Engineer: The target is a DUF2017 family protein from Haloferula, possibly just one domain of it. Its sequence is: MKAAPTLDGRVRIDPESELDLIVLRSIIPDAQGNGEALAARLGTGMDPSASEDWEDFVKPDLEEQFNQQVLTVAGVLAEAKPGVPLFIGKEDSDSWYGALNQARLALHDQHGFDDEEELEEMSEERAAARIRSHFYQVLQGLLLDVLMFP

The starting design is a 63-residue minibinder: MSKREALRRVLRQFLREADAVEDELRRSGGGSSGSRRFRRLLRAYRLSRDRVVRVIARAIRAA

Computed backbone of the complex, before any changes:
């Protein structure tokens, strides 16, 4: 599977096989249900009473926004087919970045990846999750460089 | 305390923590190893910070 900038300033993803589609569509189950955890995480470090106000008045809006990011990406991936390129424009960049961020955080919490750990030393499940996490990170880098901060 | 005052306190505490995080990123990323990877981390962090600020600001206006 390839991802690259386009001449008209978008990001193109080329799913070449069914396996590529499985990896790409895995963004959704990896990210789904993690908007609350991310919203809670953004409020850490506050005094107890400010933390209560965060939970009451800030966290629900953030969680809704994060969940909507995942829904937007899910809608695009539902139409994906092998050999048919996907294009990400500026209008969708925030949703893609946020969904990828939620997916990566969930994988890190579940597996506790270490940058110095070798894939050959991991279980099959953990190694597969590491590969997905790396792909999500590469895609986020493209989004930042091409769409959000060119 | 009013809801508006409570939310302004939340914003102040969030910005204090955000400034501390950015200062730490700059210290750890100030050398050559802080090139493209750290610039991406800083951009990513600022996107997250700006989203939170917008949500809090909206909540203050609605209070």
């Amino acid at each position: 599977m390839k991802a690259a900038p386009t001449l008209d300033g978008r990001v193109r993803i080329d799913p070449e096989s069914e396996l590529d589609l499985i990896v790409l569509r895995s963004i959704i189950p990896d990210a789904q249900g993690n908007g609350e955890a991310l919203a809670a995480r953004l409020g850490t470090g506050m005094d107890p009473s400010a933390s209560e106000d965060w939970e009451d008045f800030v966290k629900p809006d953030l969680e809704e926004q994060f969940n909507q990011q995942v829904l937007t990406v899910a809608g695009v991936l539902a139409e994906a087919k092998p050999g048919v390129p996907l294009f990400i424009g500026k209008e969708d960049s925030d949703s893609w970045y946020g969904a990828l961020n939620q997916a990566r955080l969930a994988l890190h919490d579940q597996h506790g990846f270490d940058d110095e750990e070798e894939l050959e030393e991991m279980s099959e499940e953990r190694a597969a999750a590491r590969i997905r996490s790396h792909f999500y990170q590469v895609l986020q880098g493209l989004l930042l460089d091409v769409l959000m901060f060119p | 305390m009013s809801k508006r005052e409570a939310l302004r306190r939340v914003l102040r505490q969030f910005l204090r923590e955000a400034d501390a995080v950015e200062d730490e990123l700059r210290r750890s990323g100030g050398g050559s190893s802080g090139s493209r990877r750290f610039r991406r981390l800083l951009r990513a962090y600022r996107l997250s910070r700006d989203r939170v600020v917008r949500v809090i600001a909206r909540a203050i206006r609605a209070a």

What is the site like?

Analyst: It is mostly helical, mixing acidic residues such as D53, D94 and D145 with nonpolar and aromatic ones such as M46, F57, Y97 and F149. The binder lays two helices against it. Every structure and binding effect here comes from computational prediction, not laboratory measurement.

Engineer: The first design makes R46W in the binder's second helix, where the arginine has no steady target contact. What is the predicted effect on binding?

Analyst: Decline, and a large one. The variant has no reliable pose, and no lost arginine contact explains why. The starting design stays.

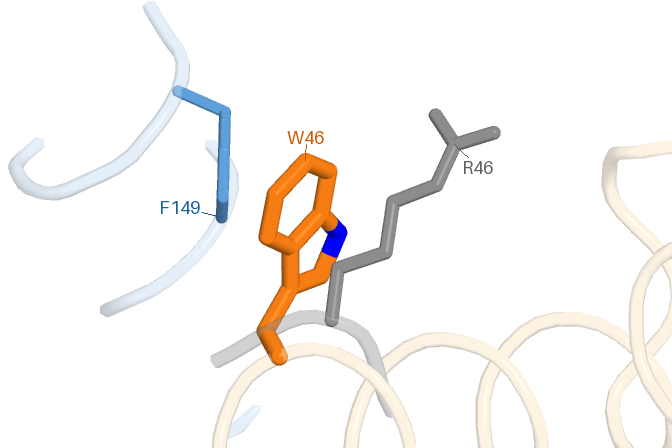
R46W laid onto the earlier design's pose near target F149, with the old side chain gray, the new one orange and target residues blue. These views use one predicted model apiece and draw its polar contacts as dashes; the discussion ignores those that don't recur across predictions.

Engineer: Next come R43Q and A44H in the same helix. Binder R43 forms a salt bridge with target D145 and rests on F149, while binder A44 touches target Y97. What is the expected outcome?

Analyst: Probably improved binding, making this the best design so far. Q43 loses the salt bridge but keeps F149. H44 both packs against Y97 and hydrogen-bonds to it, and binder L47 now reaches that tyrosine too. A polar ring may suit Y97 better than alanine's methyl group, though this design cannot separate the substitutions.

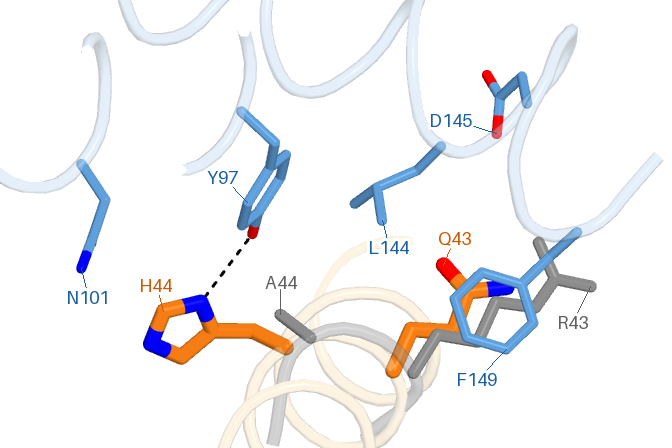
R43Q and A44H with target Y97, N101, L144, D145 and F149.

Engineer: With those carried forward, R46W is tried again. The arginine still has no steady partner. Is that bad news for binding?

Analyst: No, the prediction is good news, and this becomes the best design so far. W46 lies against target F149, and binder Q43 gains contact with L144. The indole plausibly covers a nonpolar patch. Since the same substitution failed earlier, its value seems to depend on the neighbors at 43 and 44.

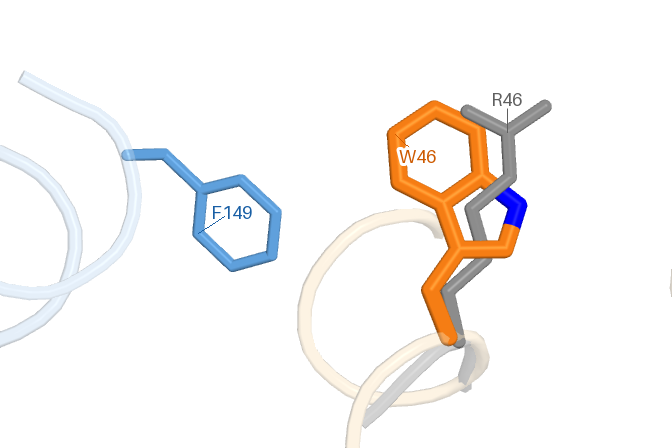
R46W beside target F149.

Engineer: Keeping W46, take A6K in the first helix, where alanine only grazes target D53. Does recognition improve?

Analyst: No, predicted recognition worsens greatly, with no dependable pose. Lysine near an aspartate looks attractive, and the contacts do not explain the result.

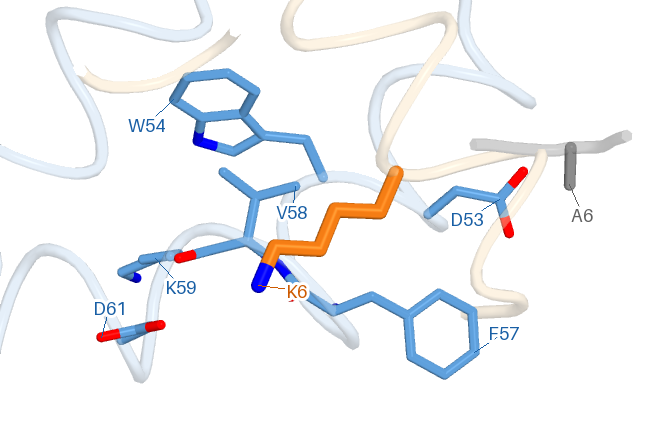
A6K laid onto the earlier design's pose near target D53, W54 and F57.

Engineer: Now K3V with R40K. Binder K3 lies against target F57. Binder R40 packs against target G141 and L144 and pairs with D145. Does this sacrifice binding strength?

Analyst: Yes, predicted strength falls sharply, and the binder cannot be placed with confidence. Valine shortens one side chain and lysine changes the other's charged tip, so either could be responsible.

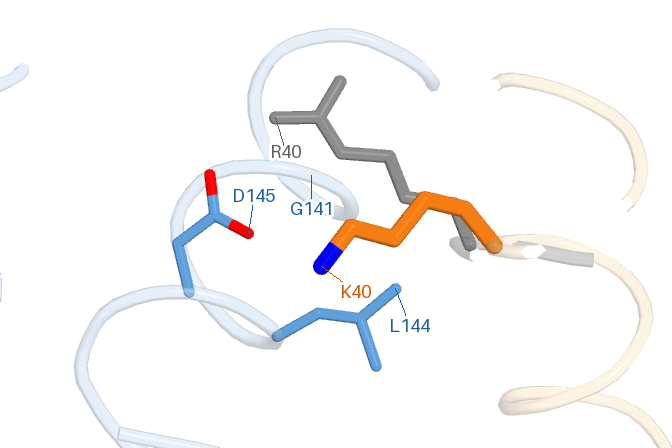
R40K laid onto the earlier design's pose near target G141, L144 and D145.

Engineer: The next design combines A6K, R37E and R51H. Binder A6 skims target D53, and R37 has no steady contact. Binder R51 packs against target L62 and F66, hydrogen-bonds to Q65 and forms a salt bridge with D94. What is the predicted consequence, briefly?

Analyst: Steep decline. K6 meets D53 and E37 brushes target Q137. H51 keeps Q65 and F66 but loses D94 and L62, and binder R58 loses its salt bridge to target D61. Position 51 is a suspect, though the substitutions are confounded.

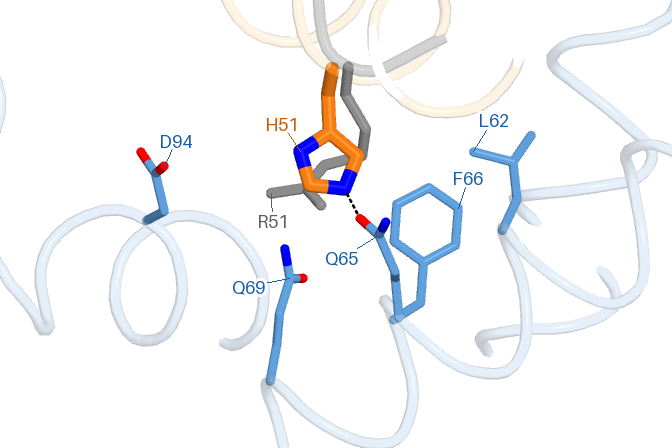
R51H with target L62, Q65, F66, Q69 and D94.

Engineer: Then what is expected of R51H alone, replacing that same arginine?

Analyst: Probably much diminished binding. Histidine again holds Q65 and F66 without D94 or L62, while binder V55 slips off target V58. This substitution is enough to do the damage, likely because histidine is shorter and mostly uncharged.

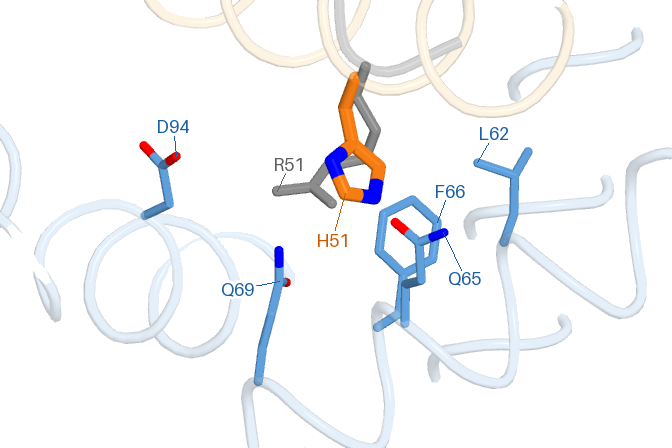
R51H alone, with target L62, Q65, F66, Q69 and D94.

Engineer: Consider R40H with L47I. Binder R40 contacts target G141, L144 and D145, and binder L47 sits against target Y97, M148 and F149. Is this bad news?

Analyst: No, predicted binding is about the same, so the best design so far stays. I47 keeps the leucine's partners. H40 keeps its packing and hydrogen-bonds to D145, while binder R36 takes up a salt bridge with that aspartate, which may compensate for the lost arginine.

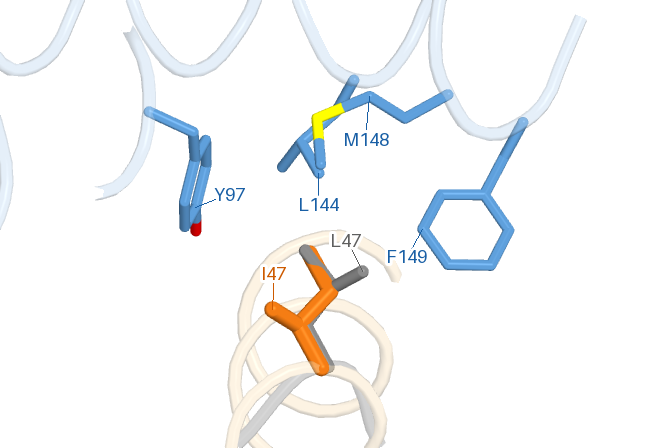
L47I with target Y97, L144, M148 and F149.

Engineer: Does K3V by itself, replacing the lysine on target F57, improve recognition?

Analyst: No, modelled recognition is far worse, without a trustworthy pose. So K3V could account for the earlier failure, leaving R40K unjudged. Lysine's long carbon chain may cover F57 in a way that short, branched valine cannot, and valine also favors helices less.

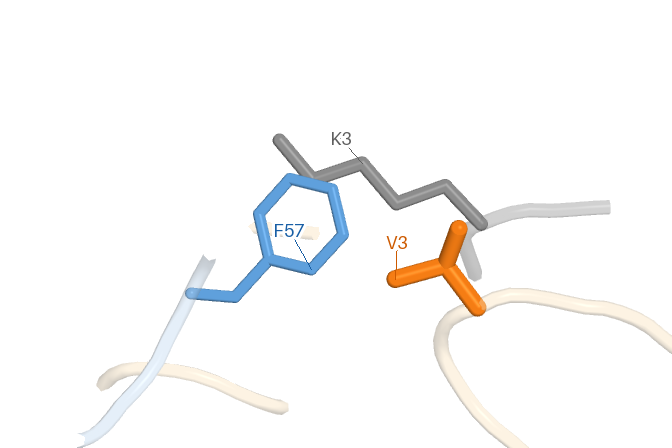
K3V beside target F57.

Engineer: Next are A6N, Q13W and A59V. Binder A6 and A59 lightly touch target D53 and F57, respectively. Binder Q13 hydrogen-bonds to target D47, including its backbone. Is strength sacrificed?

Analyst: Yes, heavily in the prediction, and no convincing pose emerges. Tryptophan probably cannot reproduce glutamine's hydrogen bonds to that loop, but the other substitutions may contribute.

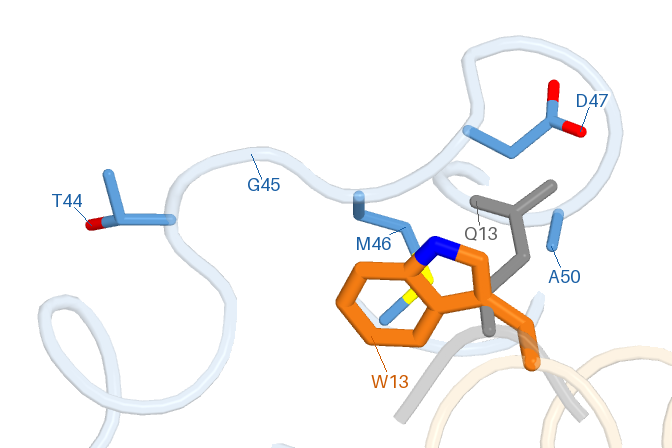
Q13W with target T44, G45, M46, D47 and A50.

Engineer: Now R40H with Q43E. Binder R40 pairs with target D145 beside G141 and L144, and binder Q43 rests on target L144 and F149. What is the short verdict?

Analyst: A large predicted decline. E43 keeps its packing, but H40 leaves its usual partners for target R104, and binder F14 loses target M46. Since R40H was tolerated alongside L47I, a plausible cause is the new negative charge near D145, though Q43E is not tested alone.

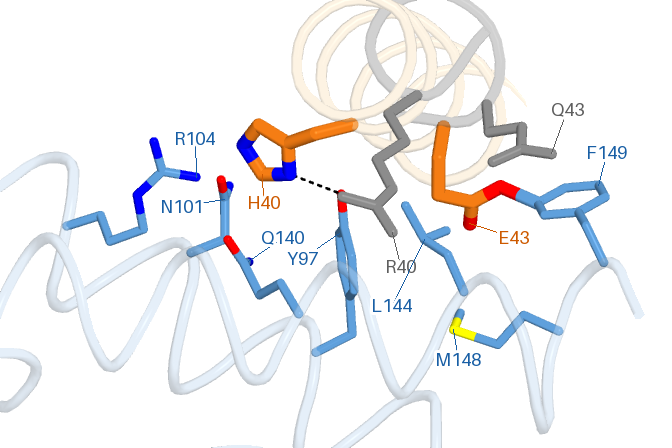
R40H and Q43E with target residues including R104, L144 and F149.

Engineer: What is expected from R51W with V55I? Binder R51 contacts target L62, Q65, F66 and D94, and binder V55 nestles against target V58, D61 and L62.

Analyst: Probably far weaker binding, with the pose left uncertain. Tryptophan cannot form the D94 salt bridge, and both substitutions add bulk around L62. Their shares are unknown.

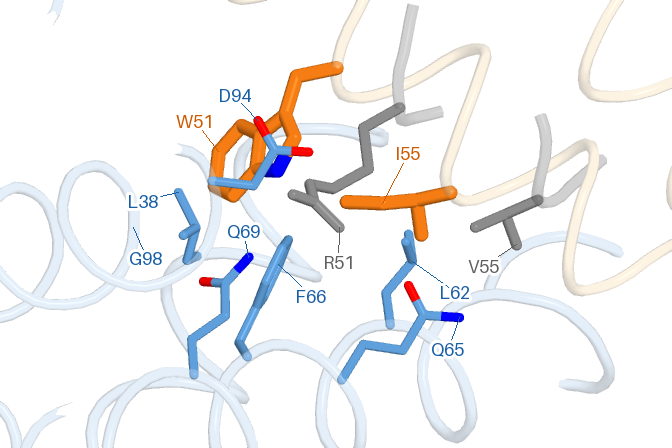
R51W and V55I with target residues including L62, Q65, F66 and D94.

Engineer: Is E17W bad news? That first-helix glutamate hardly touches target T44.

Analyst: Yes, very bad news for predicted binding. No reliable pose results, and such a faint original contact offers little explanation.

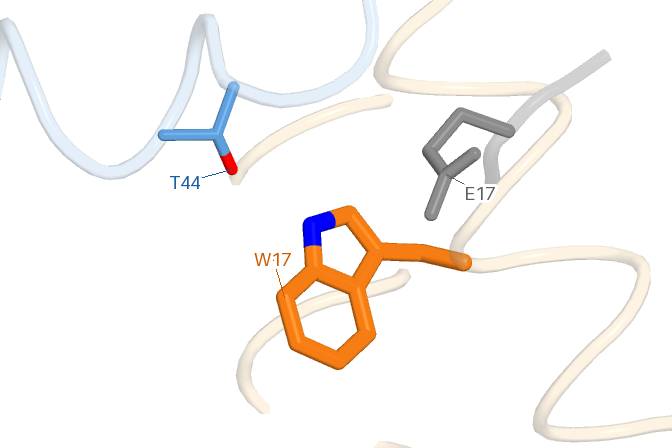
E17W laid onto the earlier design's pose near target T44.

Engineer: Take R40H, H44S and R51E together. Binder R40 and R51 form salt bridges with target D145 and D94, respectively, and binder H44 bonds to target Y97. Does recognition improve?

Analyst: No, it is predicted to worsen greatly. H40 moves to target R104, S44 touches L105 instead of Y97, and E51 meets F66 and Q69 but not D94. Binder Q43 and L47 both lose target F149. Charge reversal near D94 and loss of the ring at 44 are both plausible causes.

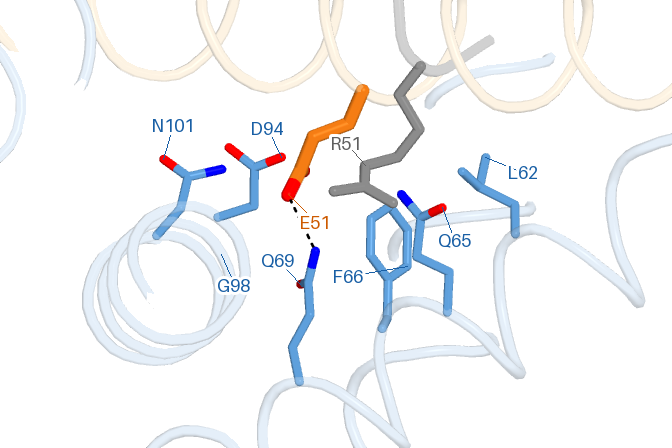
R51E with target residues including F66, Q69 and D94.

Engineer: H44A restores the original alanine in place of the histidine that packs against and bonds to target Y97. Does it cost strength?

Analyst: Yes, a great deal of predicted strength, and the pose becomes unreliable. This isolates H44 as important with Q43 and W46 present, probably through its hold on Y97.

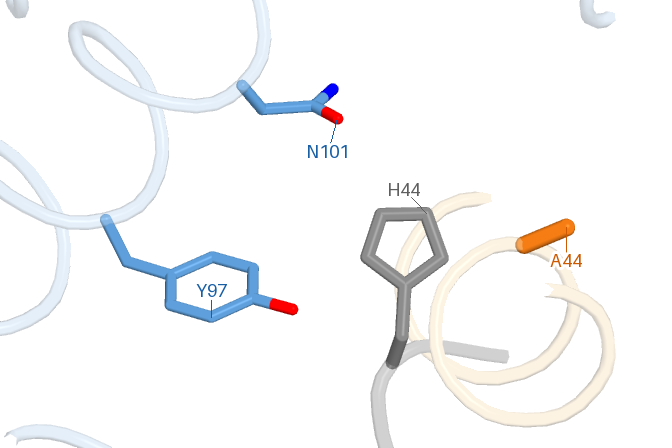
H44A laid onto the earlier design's pose near target Y97 and N101.

Engineer: How would you sum up V55R? The binder's valine sits against target V58, D61 and L62.

Analyst: A severe predicted decline, with no credible pose. Arginine might pair with D61, but this spot may better suit a compact nonpolar side chain beside V58 and L62.

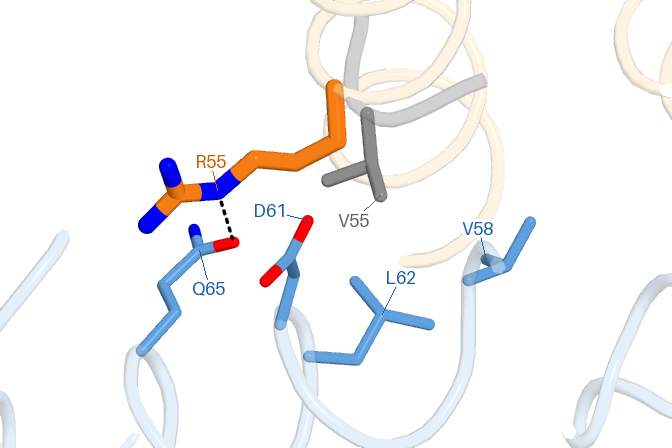
V55R with target V58, D61, L62 and Q65.

Engineer: Now A6K, R40H and S48Y. Binder A6 and S48 just brush target D53 and L42, respectively, while binder R40 contacts target G141, L144 and D145. What is the expected outcome?

Analyst: Probably improved binding, and all three enter the best design so far. Y48 packs against target L42, F66, Y97 and N101 and hydrogen-bonds to N101. K6 lies against D53, and H40 hydrogen-bonds to D145 while binder R36 supplies a salt bridge. Tyrosine filling space that serine left empty is an appealing explanation, especially as A6K failed alone, but no design isolates it.

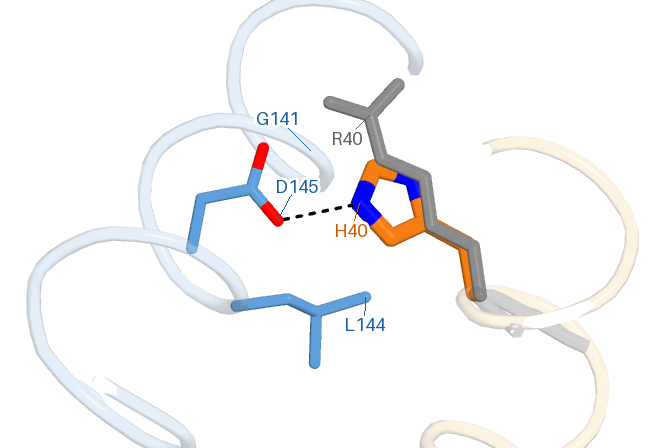
R40H with target G141, L144 and D145.

Engineer: On that design, consider F14M, E17S and R51K. Binder F14 packs against target M46 and W54, E17 now touches target G45, and R51 retains L62, Q65, F66 and D94. Is this bad news?

Analyst: Yes, predicted binding is worse, so none is kept. M14 holds only M46, and S17 has no steady contact. K51 preserves the D94 salt bridge but loses the arginine's other partners. Charge alone may be insufficient there, although the first-helix losses could also explain the drop.

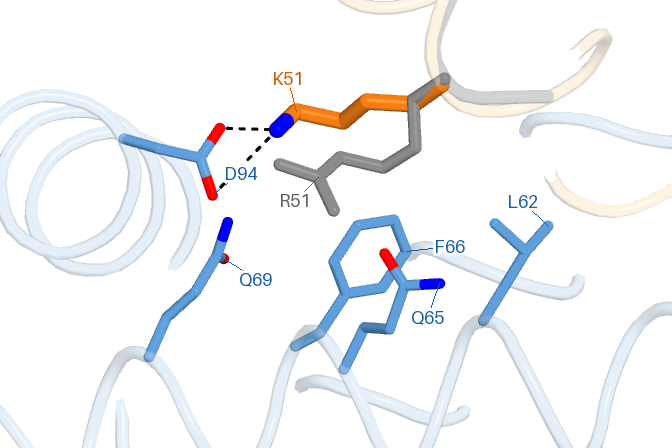
R51K with target L62, Q65, F66, Q69 and D94.

Engineer: Which design is best overall?

Analyst: The one carrying A6K, R40H, R43Q, A44H, R46W and S48Y. It is predicted to bind far better than the start, with a confidently modelled interface. Its sequence is: MSKREKLRRVLRQFLREADAVEDELRRSGGGSSGSRRFRHLLQHYWLYRDRVVRVIARAIRAA

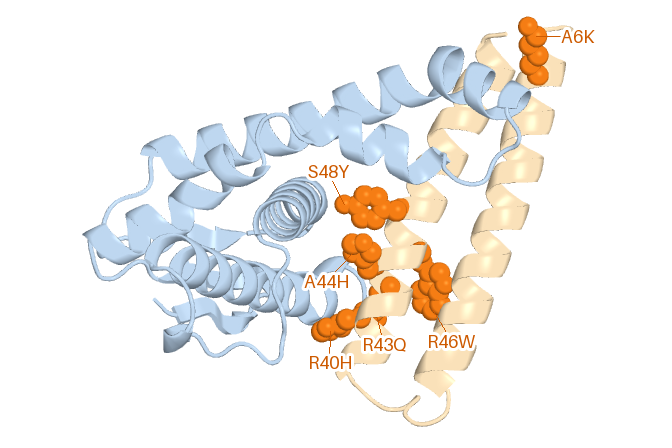
The final complex, with the target pale blue, the binder pale orange and side chains that differ from the start as orange spheres.

Engineer: What does this target want from a binder?

Analyst: The predictions favor a second helix with arginine at 51, combining packing with the D94 salt bridge, and histidine at 44 against target Y97. Around them, the best design has tyrosine at 48 reaching target N101, aliphatic residues at 47, 52 and 55, and arginines paired with target D145 and D61. Tryptophan at 46 helps only in context, and its F149 contact is not steady in the final model.

On the first helix, the predictions favor a long side chain at 3 over target F57. Binder R9 and Q13 supply polar contacts to target D53 and D47, while F14 covers target M46 and W54. The predictions argue against valine at 3, tryptophan at 17, alanine at 44, histidine at 51 and arginine at 55, and less directly against an acidic residue at 43 or 51.